Student: The target is the Fe-S cluster assembly iron-binding protein IscA from Nocardioides: MLTLTENARDILRKVPHQPELGPGAGLRISRSQAGDGVFLTSLTHAPRRGDEVLDDDGARVFLGPLAAERYDGGRLDARTDPQGRIEFVVRRAS

The starting nanobody, numbered sequentially along its chain, is: QVKLEESGGGLVQAGGSLRLSCAASERLSSTARMAWFRQAPGAEREFVAVISWGGGSTYYADSVKGRFTISRDNAKVTVYLQMNNLKREDTAVYFCAVYTYTPTELEDVFRTYWGQGTQVTVSS

The predicted pose of the binder on its target:
């Protein structure tokens, strides 16, 4: 199962307080449907049917089935890039 | 930071056409994807279309297949959405997005950049 760093928890706990997203909102990680092997992140109101749902005291992550497989045992972090904006990073299980 | 500038929205009658444009402020890597999303009042933002930057492969939401076409101009770092046979349910704010996915040996890194949105209104 995926775990969250303190930075990721802090950022994701703020998501449900945004009016456009609502109290059940979280970060969804899923496989692109374009057939290009790409994984995607998005902020969503709710999980989709079949998602694995992680809730770390209000920090919510929704994993599509393929993302759940790929990131099992991984660690989700949020980092500041050189321009100061937040990026998401998953360290995979070795 | 990638900035996105959308244009081409407006008011159009049902059955009409519009072409949206979205220019990125910086060159994009081959792993980047540019996409269009839309959000009607009171609804969730929904996926419309995506194009891979490097390969040009495309994917569409079922609701727009056969009516909308996404394309790109790599030199101008611009994505387009040609919308034909517009219907009232296509009325929404349309957002351009750029997202990157960089898998390394140990980590997967995700960034997403959003435009401000451009209004498309389809009247009967």
């Amino acid at each position: 199962m995926l775990t969250l760093t303190e930075n990721a928890r802090d950022i994701l706990r703020k998501v449900p307080h945004q009016p456009e997203l609502g109290p059940g909102a979280g970060l969804r990680i899923s496989r692109s449907q374009a057939g290009d092997g790409v994984f995607l992140t998005s902020l969503t109101h709710a999980p989709r049917r079949g998602d694995e749902v992680l809730d770390d005291d209000g920090a919510r992550v929704f994993l599509g089935p393929l993302a759940a497989e790929r990131y099992d045992g991984g660690r989700l972090d949020a980092r500041t890039d050189p321009q100061g904006r937040i990026e998401f990073v998953v360290r995979r299980a070795s | 930071q990638v900035k996105l500038e959308e244009s081409g929205g407006g008011l159009v009658q049902a059955g009409g056409s519009l072409r949206l444009s979205c220019a990125a402020s910086e060159r994009l890597s081959s792993t980047a994807r540019m996409a269009w999303f839309r959000q009607a009042p009171g609804a969730e933002r929904e996926f419309v279309a995506v194009i891979s930057w490097g390969g040009g492969s495309t994917y569409y939401a079922d609701s727009v297949k056969g009516r909308f076409t996404i394309s790109r101009d790599n030199a101008k770092v611009t994505v387009y959405l040609q919308m034909n046979n517009l219907k009232r349910e296509d009325t929404a704010v349309y957002f351009c997005a750029v997202y990157t996915y960089t898998p390394t040996e140990l980590e997967d890194v995700f960034r997403t950049y959003w435009g401000q949105g451009t209004q498309v209104t389809v009247s009967s």

Tutor: Every structure and every effect on binding here is a prediction, not a measurement.

Student: What happens with p.Glu107Leu and p.Phe110Thr in the binder's CDR3?

Tutor: The mutant ranks lower than the starting design, our baseline. Leu107 keeps glutamate's packing against target Val89 and Arg91. Thr110 retains the backbone hydrogen bond to target Phe88 but loses the ring's packing on Phe39, Leu40, Thr41 and Phe88, and the pose shifts. Threonine may be too small here, though neither substitution is isolated.

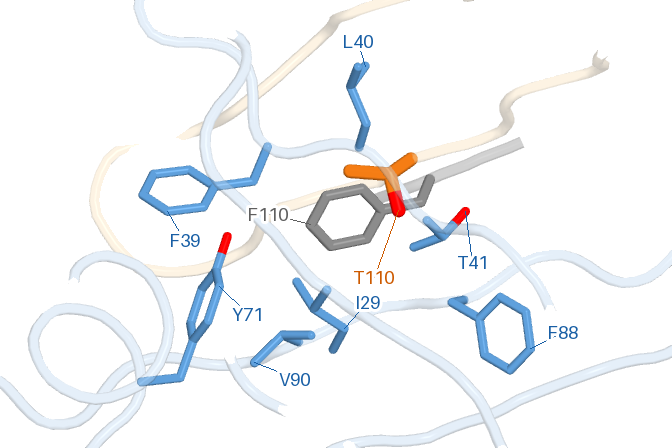
Position 110 in p.Phe110Thr, with the old side chain gray, the new one orange and target residues, including Phe39, Leu40 and Phe88, blue. Here and below, any dashes link polar atoms that lie close in one sampled model; some don't hold up in repeat predictions, and the text doesn't count them.

Student: And p.Asp108Pro, in the same loop?

Tutor: Predicted binding is far weaker, with no reliable pose. Asp108 forms salt bridges with target Arg70 and Arg92, hydrogen-bonds to Tyr71 and pairs its backbone with Val90. Proline has neither the charge nor a backbone NH, so it probably undermines both kinds of contact.

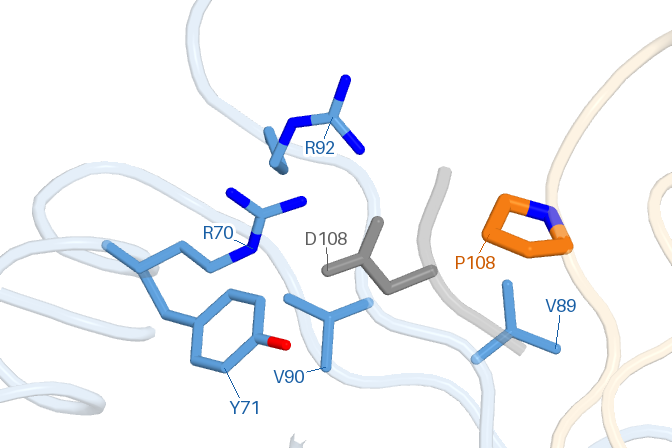
p.Asp108Pro laid onto the baseline pose, beside target Arg70, Tyr71, Val90 and Arg92.

Student: What about p.Phe110Tyr with p.Thr112Tyr?

Tutor: That ranks lower. Tyr110 preserves the ring's contacts and adds a hydrogen bond to target Tyr71. CDR3 position 112, previously without a steady partner, now engages target Thr41, Ile86 and Phe88. These gains leave the drop unexplained, although burying a hydroxyl can carry a cost.

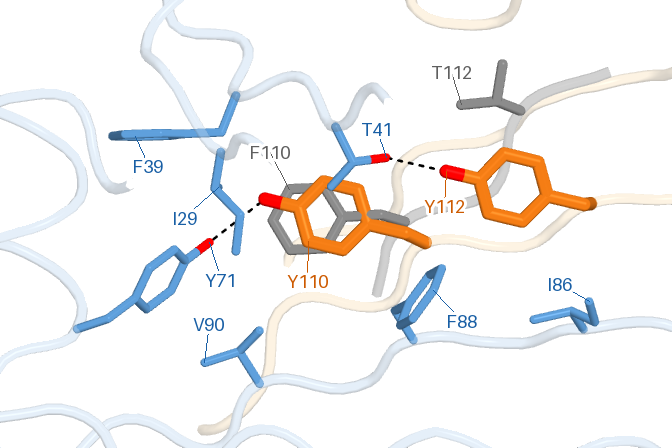
p.Phe110Tyr and p.Thr112Tyr near target Thr41, Tyr71, Ile86 and Phe88.

Student: Suppose we combine p.Tyr59Ser, p.Leu106Trp, p.Phe110Tyr and p.Tyr113Arg.

Tutor: The mutant ranks far lower and cannot be placed reliably. In the baseline, CDR2's Tyr59 rests on target Gln33 and Ala34, while CDR3's Leu106 pairs backbones with target Arg92 and Tyr113 leans on target Arg85. Removing those two tyrosine rings and putting arginine beside arginine could each hurt, but the effects are inseparable.

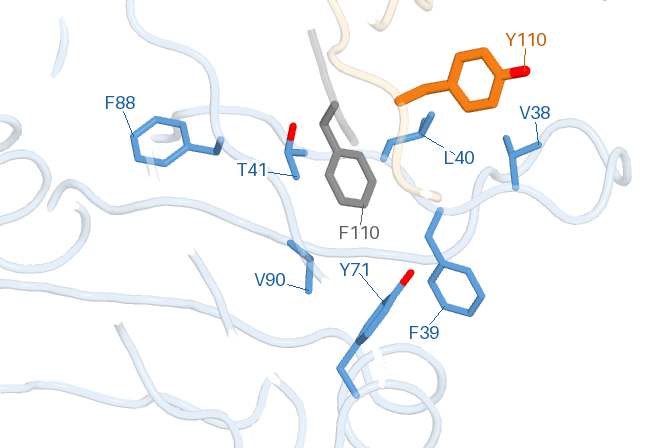
p.Phe110Tyr among target Phe39, Leu40, Tyr71 and Phe88.

Student: How do p.Tyr101Ser and p.Thr112Lys fare?

Tutor: Predicted binding is weaker, and the pose is uncertain. CDR3's Tyr101 covers target Val38 and Phe39 and hydrogen-bonds to Arg70, a reach serine lacks. Thr112 has no steady contact to lose, though lysine could contribute to the decline.

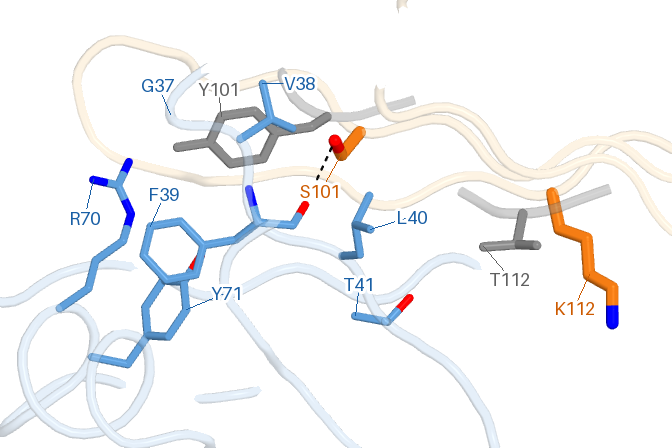
p.Tyr101Ser and p.Thr112Lys with target Val38, Phe39, Thr41 and Arg70.

Student: And p.Phe110Pro alone?

Tutor: It ranks far lower, without a dependable pose. Proline removes both the aromatic ring and the NH available for backbone pairing with target Phe88, plausibly disrupting CDR3's fit along that strand.

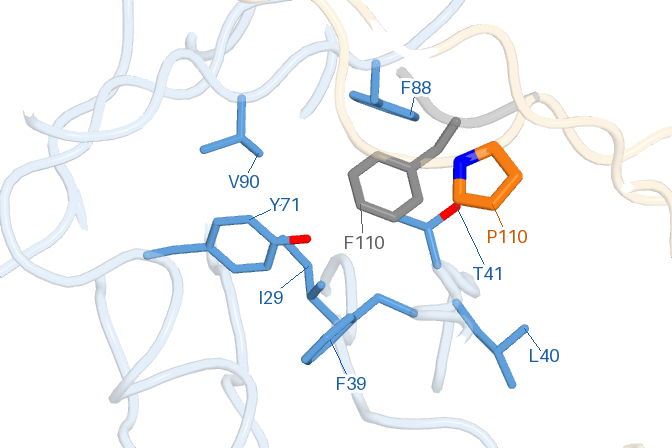
p.Phe110Pro laid onto the baseline pose, near target Phe39, Leu40 and Phe88.

Student: What do p.Arg33Glu in CDR1 and p.Val109Thr in CDR3 do?

Tutor: Predicted binding is far stronger, and both enter the baseline. Binder position 33 trades a salt bridge with target Asp36 for a hydrogen bond to Ser32 and packing on Val38. Thr109 stays against target Val89 but eases off Glu87. Elsewhere, framework Glu44 gains a hydrogen bond to target His45. Glutamate may fit the target loop better, but this pair cannot assign the credit.

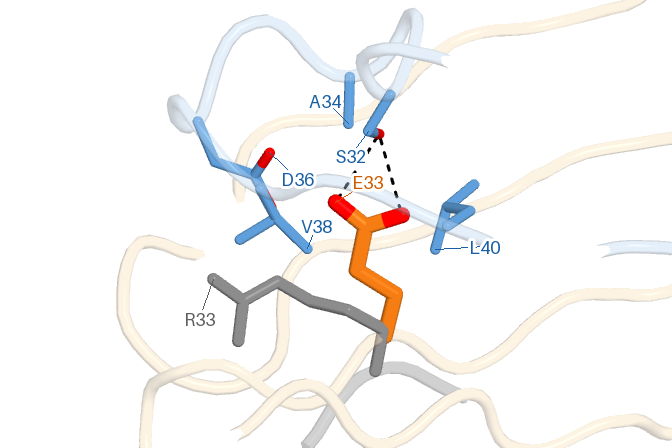
p.Arg33Glu beside target Ser32, Asp36 and Val38.

Student: What about p.Gly55Ser, p.Tyr99Phe, p.Thr100Leu and p.Leu106Asp?

Tutor: This mutant ranks higher, so all four are carried forward. Asp106 keeps the backbone pairing with target Arg92 and adds a salt bridge to Arg91, a plausible but unisolated benefit of placing acid beside arginines. Also in CDR3, Phe99 meets target Leu40 as tyrosine does, and position 100 still has no steady partner. CDR2's Ser55 now grazes target Asp36.

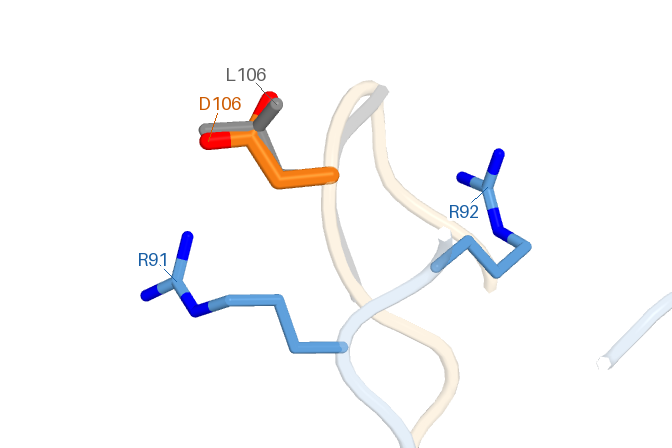
p.Leu106Asp beside target Arg91 and Arg92.

Student: And p.Ser57Leu, p.Glu107Ile, p.Phe110Ile and p.Thr112Trp?

Tutor: Together they rank far lower. Ile107 gives up the baseline's salt bridge to target Arg91, and Ile110 loses packing on target Phe39, Tyr71 and Phe88. Leu57 in CDR2 gains packing on target Ala34 and Gly35, and Trp112 on Leu27, Thr41 and Phe88, but added bulk there apparently cannot compensate.

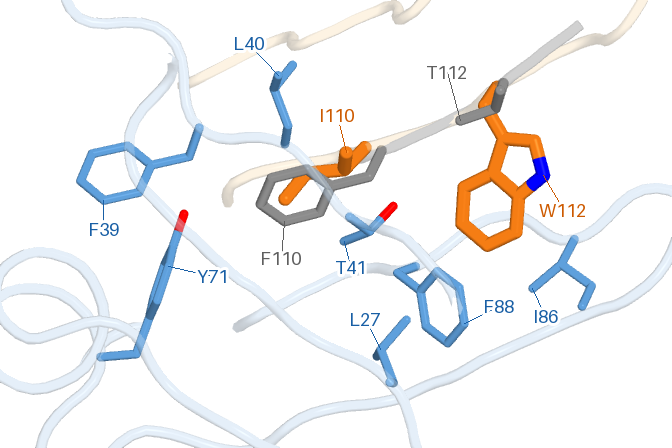
p.Phe110Ile and p.Thr112Trp near target Leu27, Phe39, Thr41 and Phe88.

Student: What if we make p.Glu33Arg, p.Ser55Gly, p.Leu100Ile and p.Thr109Val?

Tutor: Predicted binding is much weaker. Binder Arg33 still hydrogen-bonds to target Ser32 but packs on Leu40 instead of Val38. Gly55 and nearby binder Ser52 lose touch with target Asp36, while positions 100 and 109 keep their contact patterns. That hints at a poorer fit around the target loop.

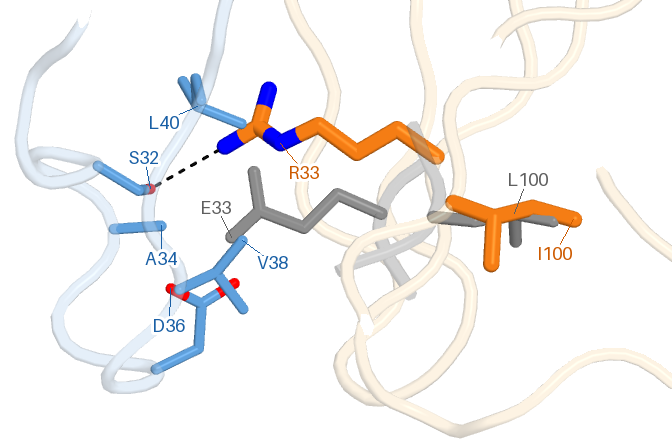
p.Glu33Arg and p.Leu100Ile with target Ser32, Asp36, Val38 and Leu40.

Student: And p.Glu33Arg by itself?

Tutor: It ranks far lower, which isolates a preference for glutamate. Charge does not explain it: binder Glu33 sits near the like-charged target Asp36, whereas arginine forms a salt bridge there and keeps the Ser32 and Val38 contacts. However, binder Phe99 loses target Leu40 and binder Phe110 loses target Tyr71, so the longer side chain may disturb packing elsewhere.

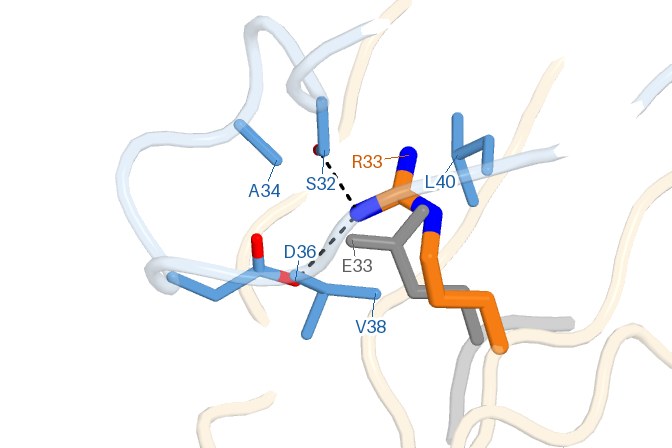
p.Glu33Arg near target Ser32, Asp36, Val38 and Leu40.

Student: How about p.Thr104Ile, p.Asp108Tyr, p.Thr109Ser and p.Thr112Pro, all in CDR3?

Tutor: Predicted binding falls sharply, and no trustworthy pose emerges. Tyr108 cannot replace aspartate's salt bridges to target Arg70 and Arg92, making it a likely suspect. The threonines contact target Arg92, Val89 and, faintly, Thr41, respectively, so replacing them may also matter.

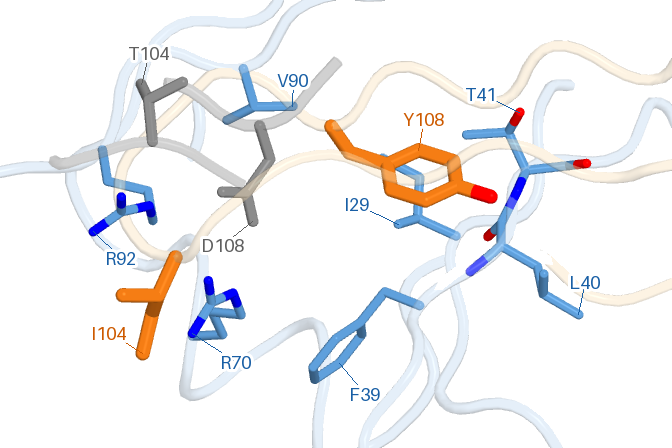
p.Asp108Tyr and p.Thr104Ile laid onto the baseline pose, near target Arg70, Val90 and Arg92.

Student: What comes of p.Thr104Ser with p.Arg111Thr?

Tutor: The ranking is about level, and the baseline stays. Ser104 keeps the backbone hydrogen bond to target Arg92. At CDR3 position 111, packing on target Glu87 gives way to faint contact with Arg85, Ile86 and Glu87, suggesting that the long arginine is dispensable.

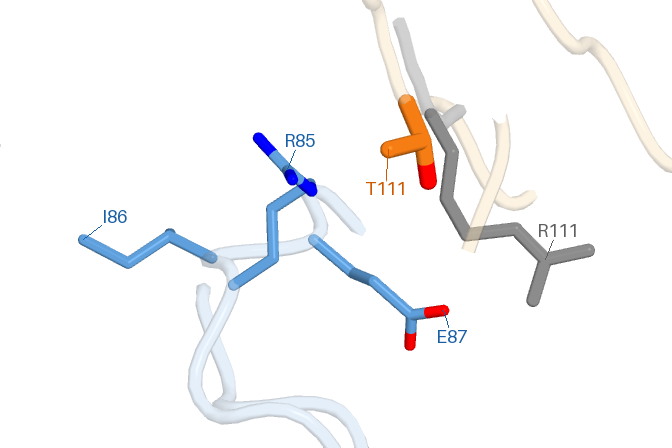
p.Arg111Thr beside target Arg85, Ile86 and Glu87.

Student: And p.Thr104Gln?

Tutor: Predicted binding is essentially unchanged, so it is not adopted. The hydrogen bond to target Arg92 survives, as expected of a backbone contact. Binder Glu107 loses its salt bridge to target Arg91 at little apparent cost.

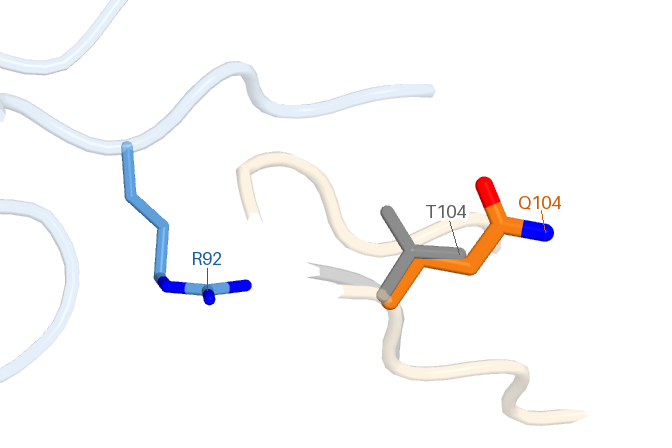
p.Thr104Gln beside target Arg92.

Student: What about p.Ser57Asp, p.Tyr59Leu, p.Asp106Asn and p.Phe110Tyr?

Tutor: This mutant ranks much lower. Neutral Asn106 loses the salt bridge to target Arg91, and Leu59 the hydrogen bond to target Gln33. Tyr110 hydrogen-bonds to target Tyr71 but stops packing on Leu40 and Phe88. Asp57 only brushes target Ala34 and Gly35. Several losses could share the blame.

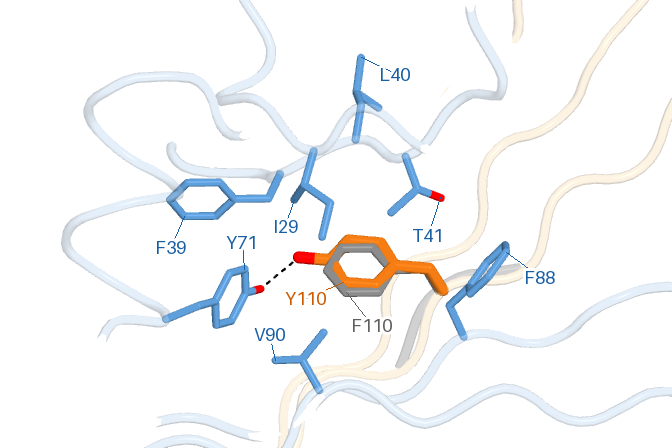
p.Phe110Tyr with target Phe39, Leu40, Tyr71 and Phe88.

Student: And p.Ser55Arg, p.Glu107Val, p.Arg111Tyr and p.Tyr113Gln?

Tutor: They rank about the same, leaving the baseline in place. Val107 loses packing on target Val89 and the salt bridge to Arg91. Meanwhile, Arg55 engages target Asp36 more closely, Tyr111 adds hydrogen bonds to target Asp81 and Arg85, and Gln113 still rests on target Arg85. Gains may offset losses, or these positions may simply be tolerant.

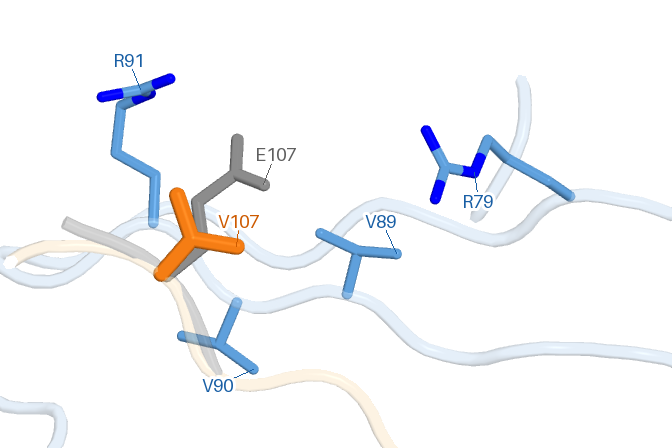
p.Glu107Val near target Val89 and Arg91.

Student: Does p.Arg111His change anything?

Tutor: Predicted binding holds about steady, and arginine stays. Histidine keeps the packing on target Glu87 and adds a hydrogen bond to it, again suggesting that this position accepts varied side chains.

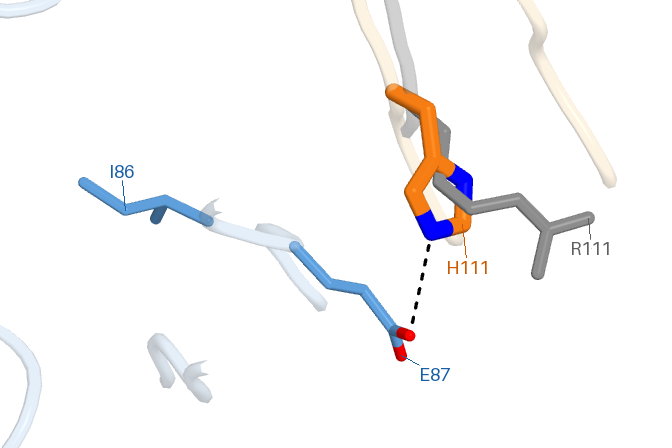
p.Arg111His beside target Ile86 and Glu87.

Student: What does p.Asp108Pro do in the current baseline?

Tutor: It again ranks far lower, with the pose unresolved. The substitutions adopted since do not appear to make up for losing aspartate's hold on target Arg70, Tyr71, Val90 and Arg92.

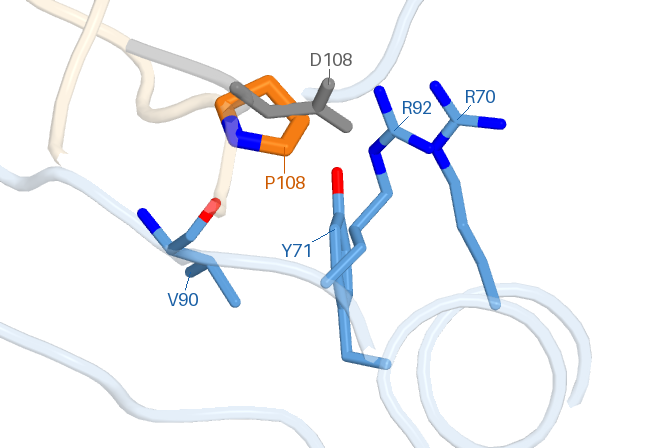
p.Asp108Pro laid onto the baseline pose, among target Arg70, Tyr71, Val90 and Arg92.

Student: And p.Val50Ile in CDR2?

Tutor: Predicted binding is stronger, and this becomes the baseline. Valine just grazes target Ala34, while isoleucine also brushes Ser32 and Leu40, although binder Ser52 loses packing on target Asp36. The extra carbon may fill a small gap, but such light contacts explain the gain only partly.

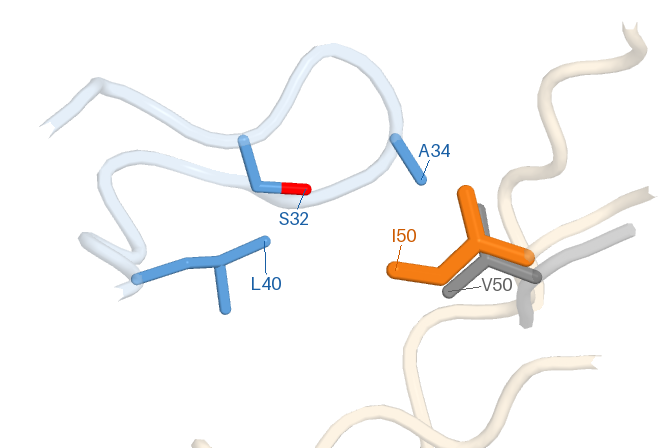
p.Val50Ile near target Ser32, Ala34 and Leu40.

Student: Which design is best overall?

Tutor: That one, which ranks far above the start and has a confidently predicted interface. It carries p.Arg33Glu, p.Val50Ile, p.Gly55Ser, p.Tyr99Phe, p.Thr100Leu, p.Leu106Asp and p.Val109Thr: QVKLEESGGGLVQAGGSLRLSCAASERLSSTAEMAWFRQAPGAEREFVAIISWGSGSTYYADSVKGRFTISRDNAKVTVYLQMNNLKREDTAVYFCAVFLYTPTEDEDTFRTYWGQGTQVTVSS

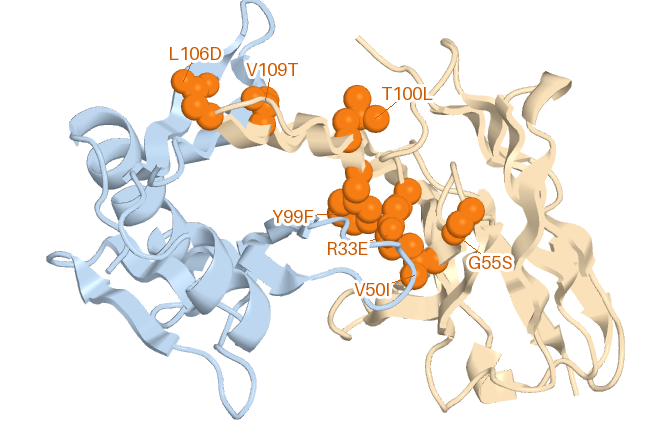
The final complex, with the target pale blue, the binder pale orange and side chains that differ from the start as orange spheres.

Student: So what does this target want from a binder?

Tutor: The predictions favor a CDR3 that pairs its backbone with target Phe88, Val90 and Arg92. Binder Asp108 supplies an acid between target Arg70 and Arg92, and binder Phe110 an aromatic ring against target Phe39, Leu40, Thr41, Tyr71 and Phe88. Near the target's Ser32 loop, single substitutions favor glutamate over arginine at binder position 33 and isoleucine over valine at 50.

Combined mutants give less certain support for the binder's Tyr59, Tyr101 and an acidic residue at 106 facing target Arg91. Positions 104 and 111 tolerate several polar side chains. The predictions argue against proline at 108 or 110 and arginine at 33, and every mutant replacing Phe110, even with tyrosine, ranks lower. An added hydrogen bond or salt bridge alone is no assurance of stronger predicted binding.